The site on this cyanobacterial phage protein mixes acidic side chains with exposed aliphatic and aromatic ones, spread over loops and strands. An antibody Fv binding here has to cover the greasy surface while leaving the neighbouring carboxylates and backbone groups with polar partners. All structures and outcomes here are computed, and no affinity has been measured.

Target sequence: MKVGDLVRLKQPFRPTITSPETFYFGKVAGIIATESDPEVLVYLCNSDGSEIYVDELGYQAIYSFRLDEVEC

Starting Fv: VH: DVQLVESGGGLVQPGGSRKLSCAASGFTIIDAGIHWVRQAPEKGLEWVAYIKDKSRALYYADTVKGRFTISRDNPKNTLFLQMTSLRSEDTAMYYCARALEEDGREIYAMAVWGAGTTVTVSS VL: DIQLTQSPASLAVSLGQRVTISCRASESVNRDDIDRLQWYQQKPGQPPKLLIYAASNLDSGVPARFSGSGSGTDFSLNIHPVEEDDIAMYFCQQSSKFPFTFGGGTKLEIK

Computed backbone of the complex, before any changes:
Amino acid sequence: MKVGDLVRLKQPFRPTITSPETFYFGKVAGIIATESDPEVLVYLCNSDGSEIYVDELGYQAIYSFRLDEVEC
Amino acid sequence: DVQLVESGGGLVQPGGSRKLSCAASGFTIIDAGIHWVRQAPEKGLEWVAYIKDKSRALYYADTVKGRFTISRDNPKNTLFLQMTSLRSEDTAMYYCARALEEDGREIYAMAVWGAGTTVTVSS
Amino acid sequence: DIQLTQSPASLAVSLGQRVTISCRASESVNRDDIDRLQWYQQKPGQPPKLLIYAASNLDSGVPARFSGSGSGTDFSLNIHPVEEDDIAMYFCQQSSKFPFTFGGGTKLEIK
């Protein structure tokens, strides 16, 4: 797993309760591998990673997931 | 009492790494949004990063994106800023600050600040 | 990015006088009918302290001689009467859009 890889979220994710959108995929932005609970940092995206979610503040936020919450 | 205590600063060479801690007391860290803000010597304030309460969302200034990473250790009630590929322009006092709680209006005001920890990047 | 321009960069006034510090944004900081403009005070050797949030709301424990006004792109912090304890740097900050940004600061001194 490396930056730029497409991963699937094991559970569909809704970034806010006010957003109608549910996301199934993430594009890897980084990996935190030095802790007891390794994390994957992703941009939320569509199924081929071509469209990155932009939130209500006009920002492509990065979302953290545990490594066991995603699959390659 | 709500308090934040930063630690982990020090002298580091360019290209090096440093992990800052922000220990919270008087509240549960996942229940609040937390900012990282820095201030270079005799300069203004620069917002660095933000982690939203109860959310997974992380926000980074363009000047640090890809080099700095926020994480939490919820059992220890502590937030971290992992810094890599450090440059001389990263030399600053680093603060963590708790966002104001304001009935879901999302003001993001920096209501409670720690005392800061200094990172010096110098050869 | 939203640029915040503070004026003046520094000033010196006598005790008891009125101070007005200006903050101008490069674009509106109003989002969802809230002017998302904060004011902070920073004394030497201390972290910043929140004074005003959302343009005009006084933070808890802040003296009533501080007030904020303005809307959209033009904002002011007012201090009246100025006391010795008010010697500090003052920063405005917007939270309408990421990245959040600060003004360059205004140094207040007493003559």

Numbering runs sequentially along each chain. Each design is compared with the parent, meaning the best design so far.

The first design has two replacements, I to D at position 30 of VH and F to M at position 98 of VL. VH I30 has no steady target contact, while VL F98, in CDR-L3, rests against target L57 and Y59. The design is predicted to bind much more tightly and becomes the parent. VL M98 keeps those contacts and adds a backbone-to-backbone hydrogen bond with target L57, which VH Y59 now also touches, though VL R31 slips away from it. Flexible methionine may let the backbones approach, but VH D30, still without a steady contact, could contribute indirectly.

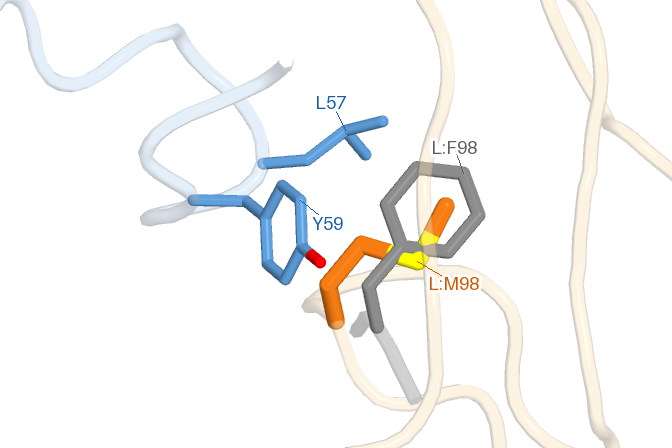
VL F to M at position 98 beside target L57 and Y59, with the old side chain gray, the new one orange and the target blue. Each close-up shows one of several predicted models, with close polar atoms joined by dashes; the text counts only contacts that most of the models share.

Next come Y to F at position 59 and Y to N at position 108, both in VH. VH Y59, in CDR-H2, hydrogen-bonds to target D55 and packs against target L57, Y59 and A61; VH Y108, in CDR-H3, leans on target L57. This design comes out far behind in the prediction. VH F59 lacks the hydroxyl for target D55, neither new residue holds target L57, and the salt bridge from VH K52 to target E56 disappears. Both polar anchoring and hydrophobic cover probably suffer.

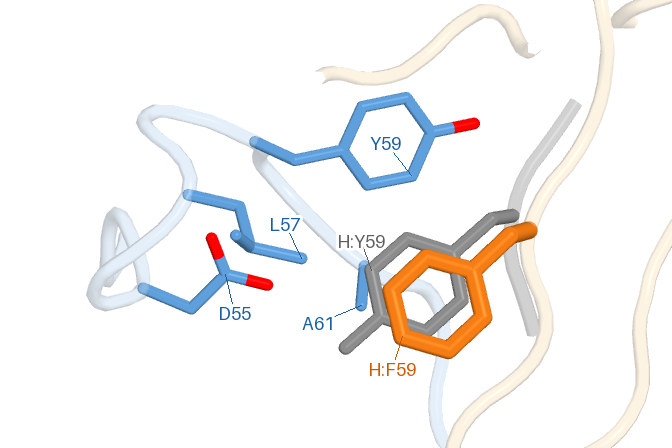
VH Y to F at position 59, with target D55, L57, Y59 and A61.

Another design pairs A to I at position 57 of VH with S to M at position 96 of VL. The alanine sits against target Y63, and the serine grazes target E56 and L57. Predicted binding is much weaker. VH I57 still meets target Y63, but neighbouring VH R56 no longer does, and VL M96 only brushes target L57. The extra bulk may crowd CDR-H2.

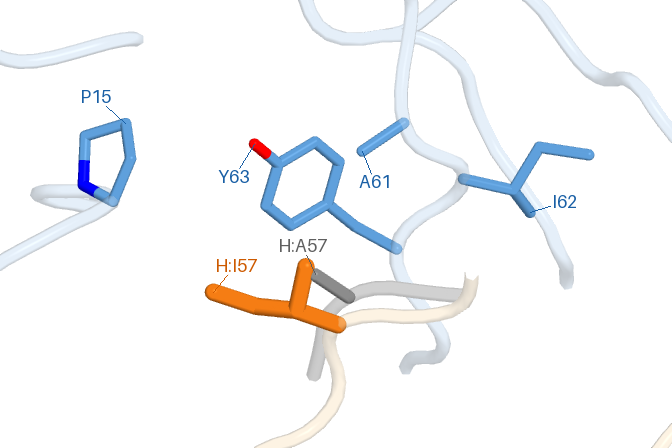
VH A to I at position 57, near target P15, A61, I62 and Y63.

Within CDR-H2, L to D at position 58 is combined with Y to N at position 59. VH L58 packs against target I62 and shares a backbone hydrogen bond with it, while VH Y59 bonds to target D55. The design is predicted to bind far more weakly, and no reliable pose emerges. Two small polar residues are presumably poor cover for this hydrophobic stretch.

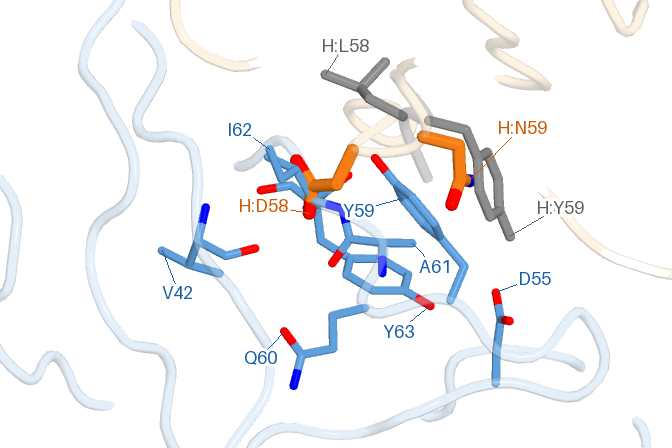
VH L to D at position 58 and Y to N at position 59, laid onto the parent's pose near target D55, Y59, A61 and I62.

R to N at position 56 of VH is then tried with Y to F at position 59 of VH, the tyrosine that bonds to target D55. The arginine lies against target F13, Y63, S64 and F65, hydrogen-bonds to the S64 backbone and forms a salt bridge with target E69. The pair falls far behind in the prediction, with no dependable placement. VH F59 retained a pose earlier, so giving up the arginine's contacts along with the hydroxyl may be too much at once.

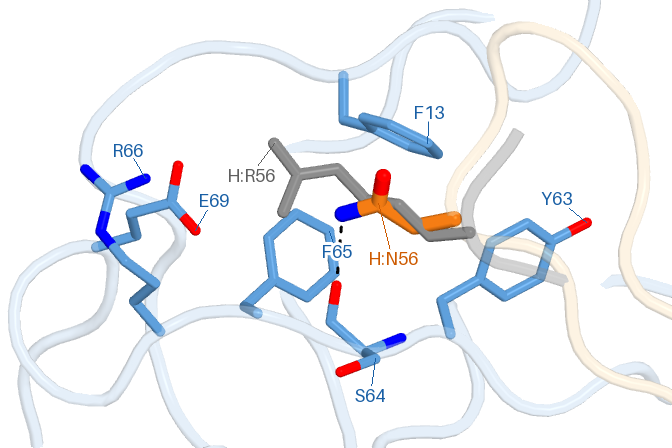
VH R to N at position 56, with target F13, Y63, S64, F65 and E69.

Y to N at position 59 of VH returns alongside R to L at position 31 of VL. The tyrosine spans target D55, L57, Y59 and A61, whereas the CDR-L1 arginine only skims target E56 and L57. Much weaker binding is predicted, and the complex cannot be modelled with confidence. Given how little the arginine touches, the missing ring is the likelier cause.

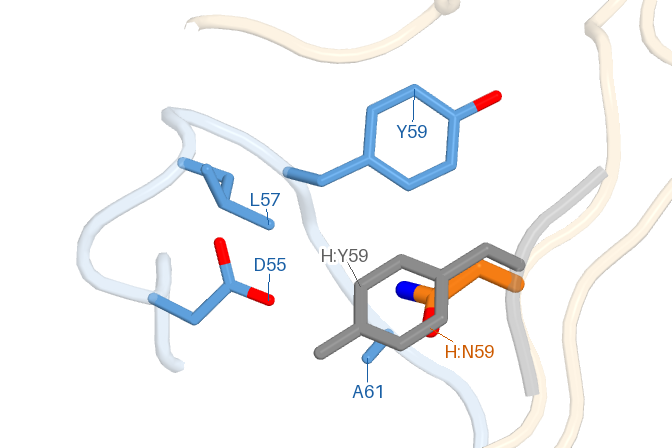
VH Y to N at position 59, beside target D55, L57, Y59 and A61.

The following design takes Y to T at position 108 of VH, where the ring covers target L57, and R to Y at position 31 of VL, at the fringe of target E56 and L57. It comes out behind in the prediction. VL Y31 gains a hydrogen bond to the target E56 backbone, but VH T108 makes no steady contact and VL M98 loses its backbone bond. The new bond apparently cannot offset a looser hold on target L57.

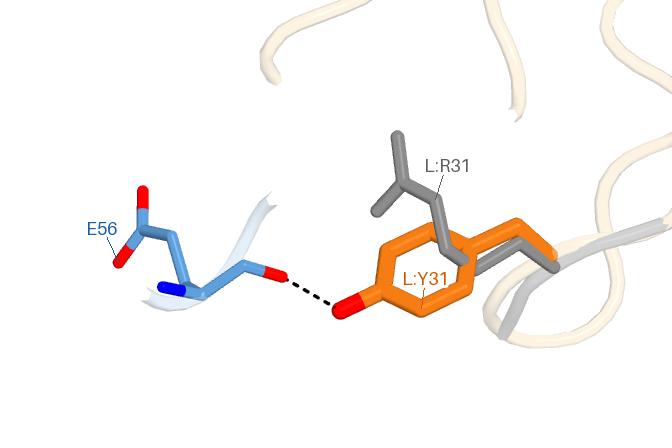
VL R to Y at position 31 beside target E56, with the parent laid onto the new pose.

In VH, R to S at position 56 accompanies Y to E at position 59. The arginine reaches target F13, Y63 to F65 and E69, and the tyrosine bonds to target D55. The result is far weaker predicted binding and an unresolved pose. Besides removing two large side chains, this would put a carboxylate near target D55, where repulsion is likely.

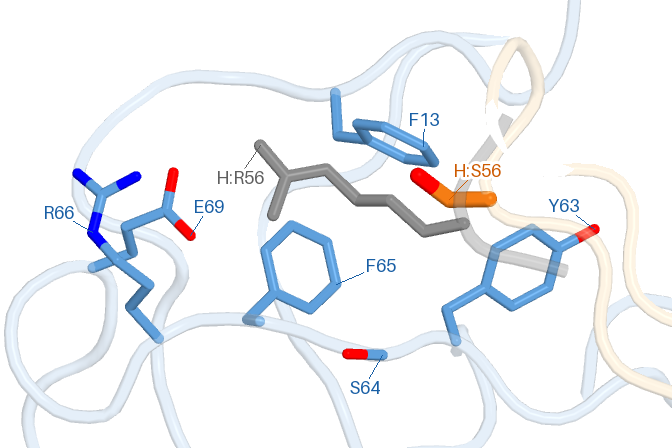
VH R to S at position 56, laid onto the parent's pose near target F13, Y63, S64 and E69.

A to L at position 57 and E to R at position 106 are made together in VH. The alanine touches target Y63, and the CDR-H3 glutamate lies close to the like-charged target E56. The design is predicted to bind more weakly. VH L57 keeps the contact with target Y63, and VH R106 forms a salt bridge with target E56, but VH K52 loses its own. One ion pair may simply displace another, while the leucine adds bulk without a new partner.

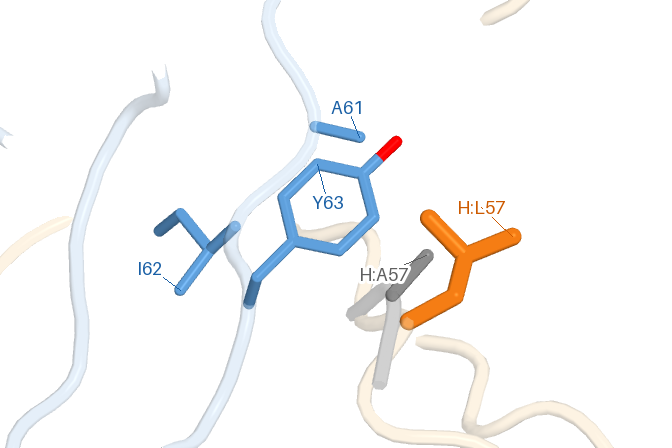
VH A to L at position 57, with target A61, I62 and Y63.

The next VH replacements are L to P at position 58, which pairs with the backbone of target I62, and Y to R at position 108, which lies on target L57. The prediction puts this design far behind and yields no trustworthy pose. Proline has no amide hydrogen and restricts the backbone, so it plausibly disrupts the strand pairing, though the lost tyrosine may matter too.

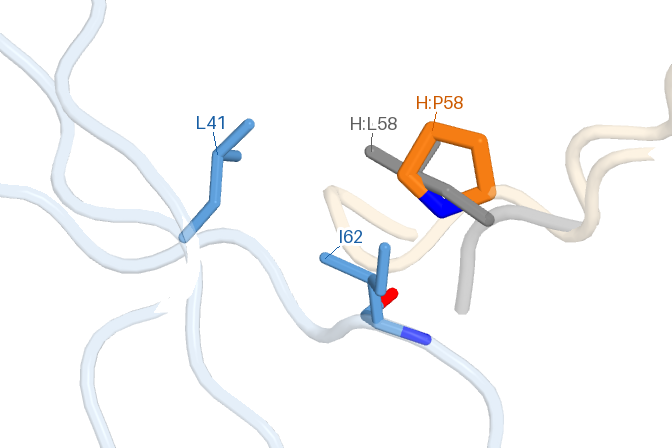
VH L to P at position 58, laid onto the parent's pose near target L41 and I62.

L to Q at position 58 of VH is combined with F to Y at position 100 of VL. These residues pack against target I62 and L57, respectively. The design comes out about level in the prediction, and the parent stays. VH Q58 keeps the backbone bond to target I62 without the side-chain packing, and VL Y100 has no steady contact. VH K52 loses its salt bridge, but VH E106 also moves clear of target E56, which may compensate. At VH position 58, the backbone seems to matter more than the leucine.

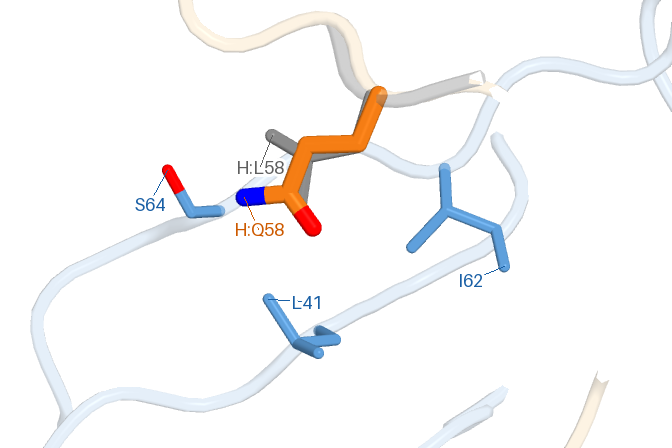
VH L to Q at position 58, with target L41, I62 and S64.

Y to D at position 59 of VH comes with K to I at position 97 of VL. The tyrosine bonds to target D55 amid its packing contacts, while the lysine just reaches target L57. Binding is predicted to be much weaker, with no convincing pose. Aspartate cannot fill the ring's space and probably repels target D55.

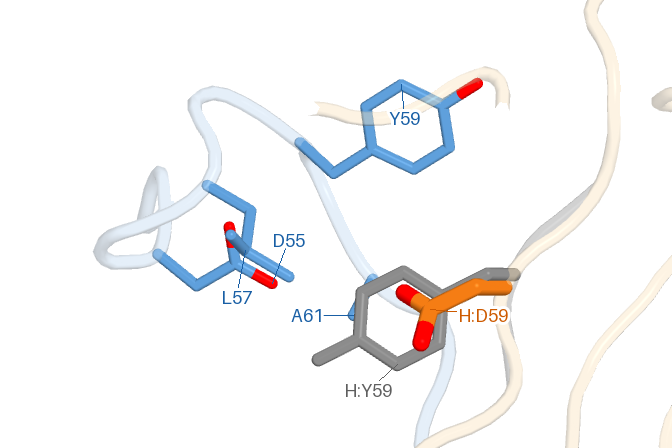
VH Y to D at position 59, beside target D55, L57, Y59 and A61.

Another combination is Y to D at position 108 of VH and M to K at position 98 of VL. Both old residues touch target L57, and the methionine also meets target Y59. This design lands far behind in the prediction. VH D108 has no steady contact, VL K98 retains only target Y59, and VH Y59 loses target D55 and L57. Contacts appear elsewhere, including framework VH K65 with target Q60, suggesting that the Fv shifts when charges replace the cover on target L57.

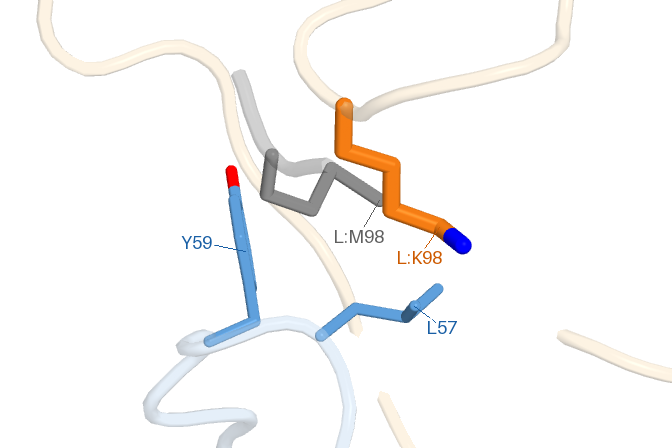
VL M to K at position 98, with target L57 and Y59.

Y to F at position 59 of VH is next paired with Y to R at position 108 of VH. Both tyrosines flank target L57, and the former bonds to target D55. The design is predicted to bind far more weakly. VH F59 packs only against target Y59 and A61, VH R108 hardly reaches target L57, and both the VH K52 salt bridge and the VL M98 backbone bond vanish. The acidic surroundings apparently do not make arginine a substitute for the ring.

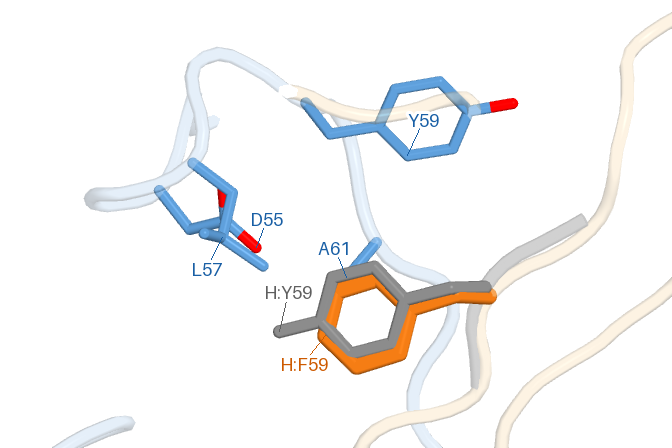
VH Y to F at position 59, near target D55, L57, Y59 and A61.

Adjacent VH residues change in R to L at position 56 and A to L at position 57. Both touch target Y63, and the arginine also engages target F13, S64, F65 and E69. The prediction ranks the pair far behind and leaves its placement uncertain. Leucine offers no polar side-chain contact, and two together may crowd this turn.

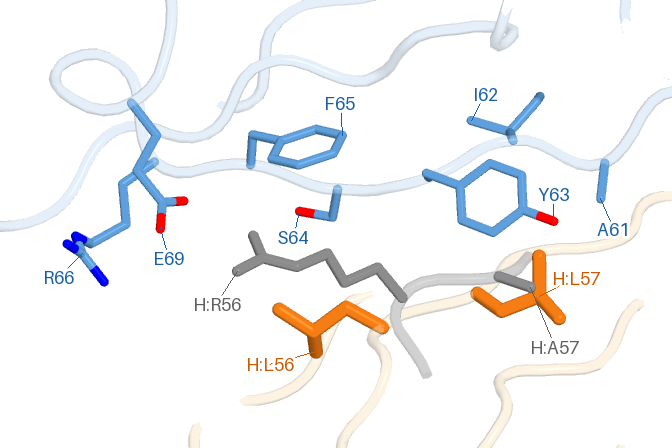
VH R to L at position 56 and A to L at position 57, near target Y63, S64, F65 and E69.

Y to N at position 59 of VH, opposite target D55, L57, Y59 and A61, now joins S to N at position 96 of VL, on the edge of target E56 and L57. Predicted binding is much weaker, and no pose is credible. Every design with VH N59 behaves this way, which points to the loss of the tyrosine.

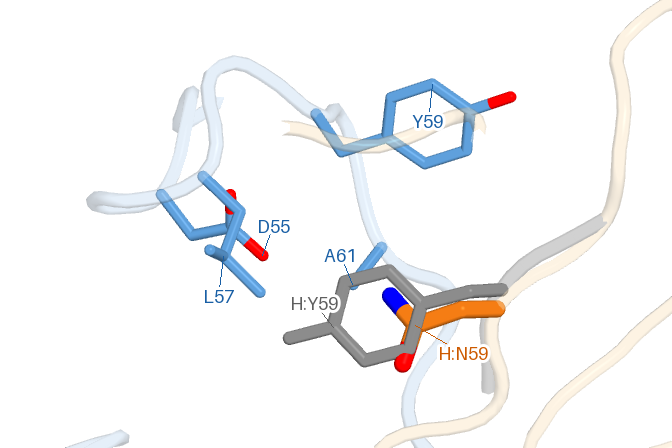
VH Y to N at position 59, with target D55, L57, Y59 and A61.

R to N at position 56 of VH is combined with G to E at position 104 of VH. The arginine contacts target F13, Y63 to F65 and E69, while the CDR-H3 glycine has no steady partner. This design comes out ahead in the prediction and becomes the parent. VH N56 only grazes target I62, Y63 and S64, and VH E104 makes no steady contact, but VH Y108 gains a hydrogen bond to target E56. Replacing glycine might stiffen CDR-H3, although the contacts do not fully explain the gain. The arginine is dispensable in this setting, with VH Y59 intact.

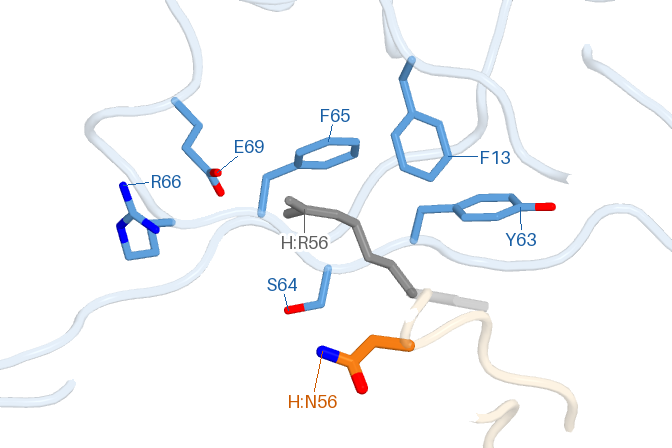
VH R to N at position 56, beside target F13, Y63, S64, F65 and E69.

On that parent, VH receives K to R at position 52 and D to H at position 53. The lysine forms a salt bridge with target E56, and the aspartate has no steady contact. The design is predicted to bind more tightly, and both replacements are kept. VH R52 bridges target D55 as well as E56, while VH H53 makes no steady contact. The broad guanidinium probably suits the adjacent carboxylates, and removing a nearby negative charge may also help.

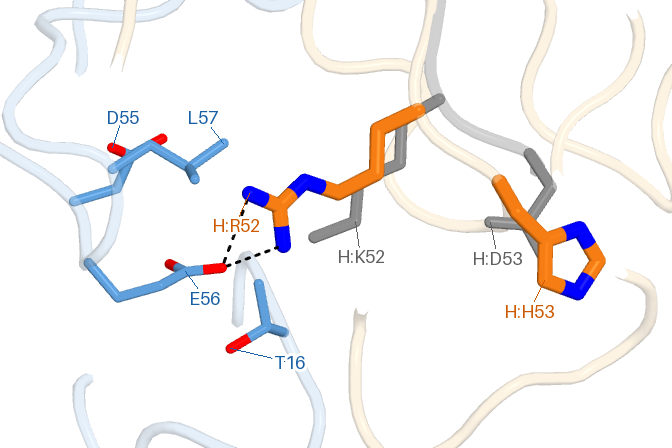
VH K to R at position 52 and D to H at position 53, with target T16, D55, E56 and L57.

This is the best design overall, far ahead of the start in the prediction and with a confidently modelled interface. It carries VH D30, R52, H53, N56 and E104, plus VL M98.

Final Fv: VH: DVQLVESGGGLVQPGGSRKLSCAASGFTIDDAGIHWVRQAPEKGLEWVAYIRHKSNALYYADTVKGRFTISRDNPKNTLFLQMTSLRSEDTAMYYCARALEEDEREIYAMAVWGAGTTVTVSS VL: DIQLTQSPASLAVSLGQRVTISCRASESVNRDDIDRLQWYQQKPGQPPKLLIYAASNLDSGVPARFSGSGSGTDFSLNIHPVEEDDIAMYFCQQSSKMPFTFGGGTKLEIK

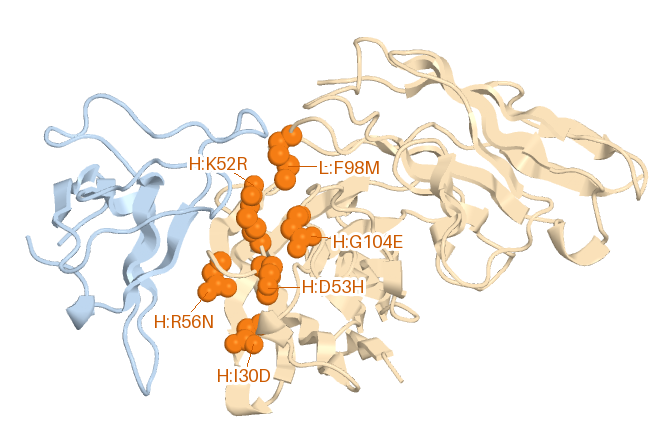
The whole final complex, with the target pale blue, the Fv pale orange and side chains that differ from the start as orange spheres.

The predictions favor a binder built around the target's D55 to Y63 stretch. VH position 59 needs tyrosine, with its hydroxyl on target D55 and its ring against target L57, Y59 and A61. Target L57 is best surrounded by uncharged, bulky side chains, notably VH Y108 and VL M98, while arginine at VH position 52 suits target D55 and E56. VH position 58 should preserve backbone pairing with target I62, and VH position 57 does best as a small residue against target Y63.

The predictions disfavor acids at VH position 59, proline or aspartate at VH position 58, bulk at VH position 57, and small or charged residues in place of the cover on target L57. Because all replacements were made in pairs, these preferences remain inferences about the individual positions.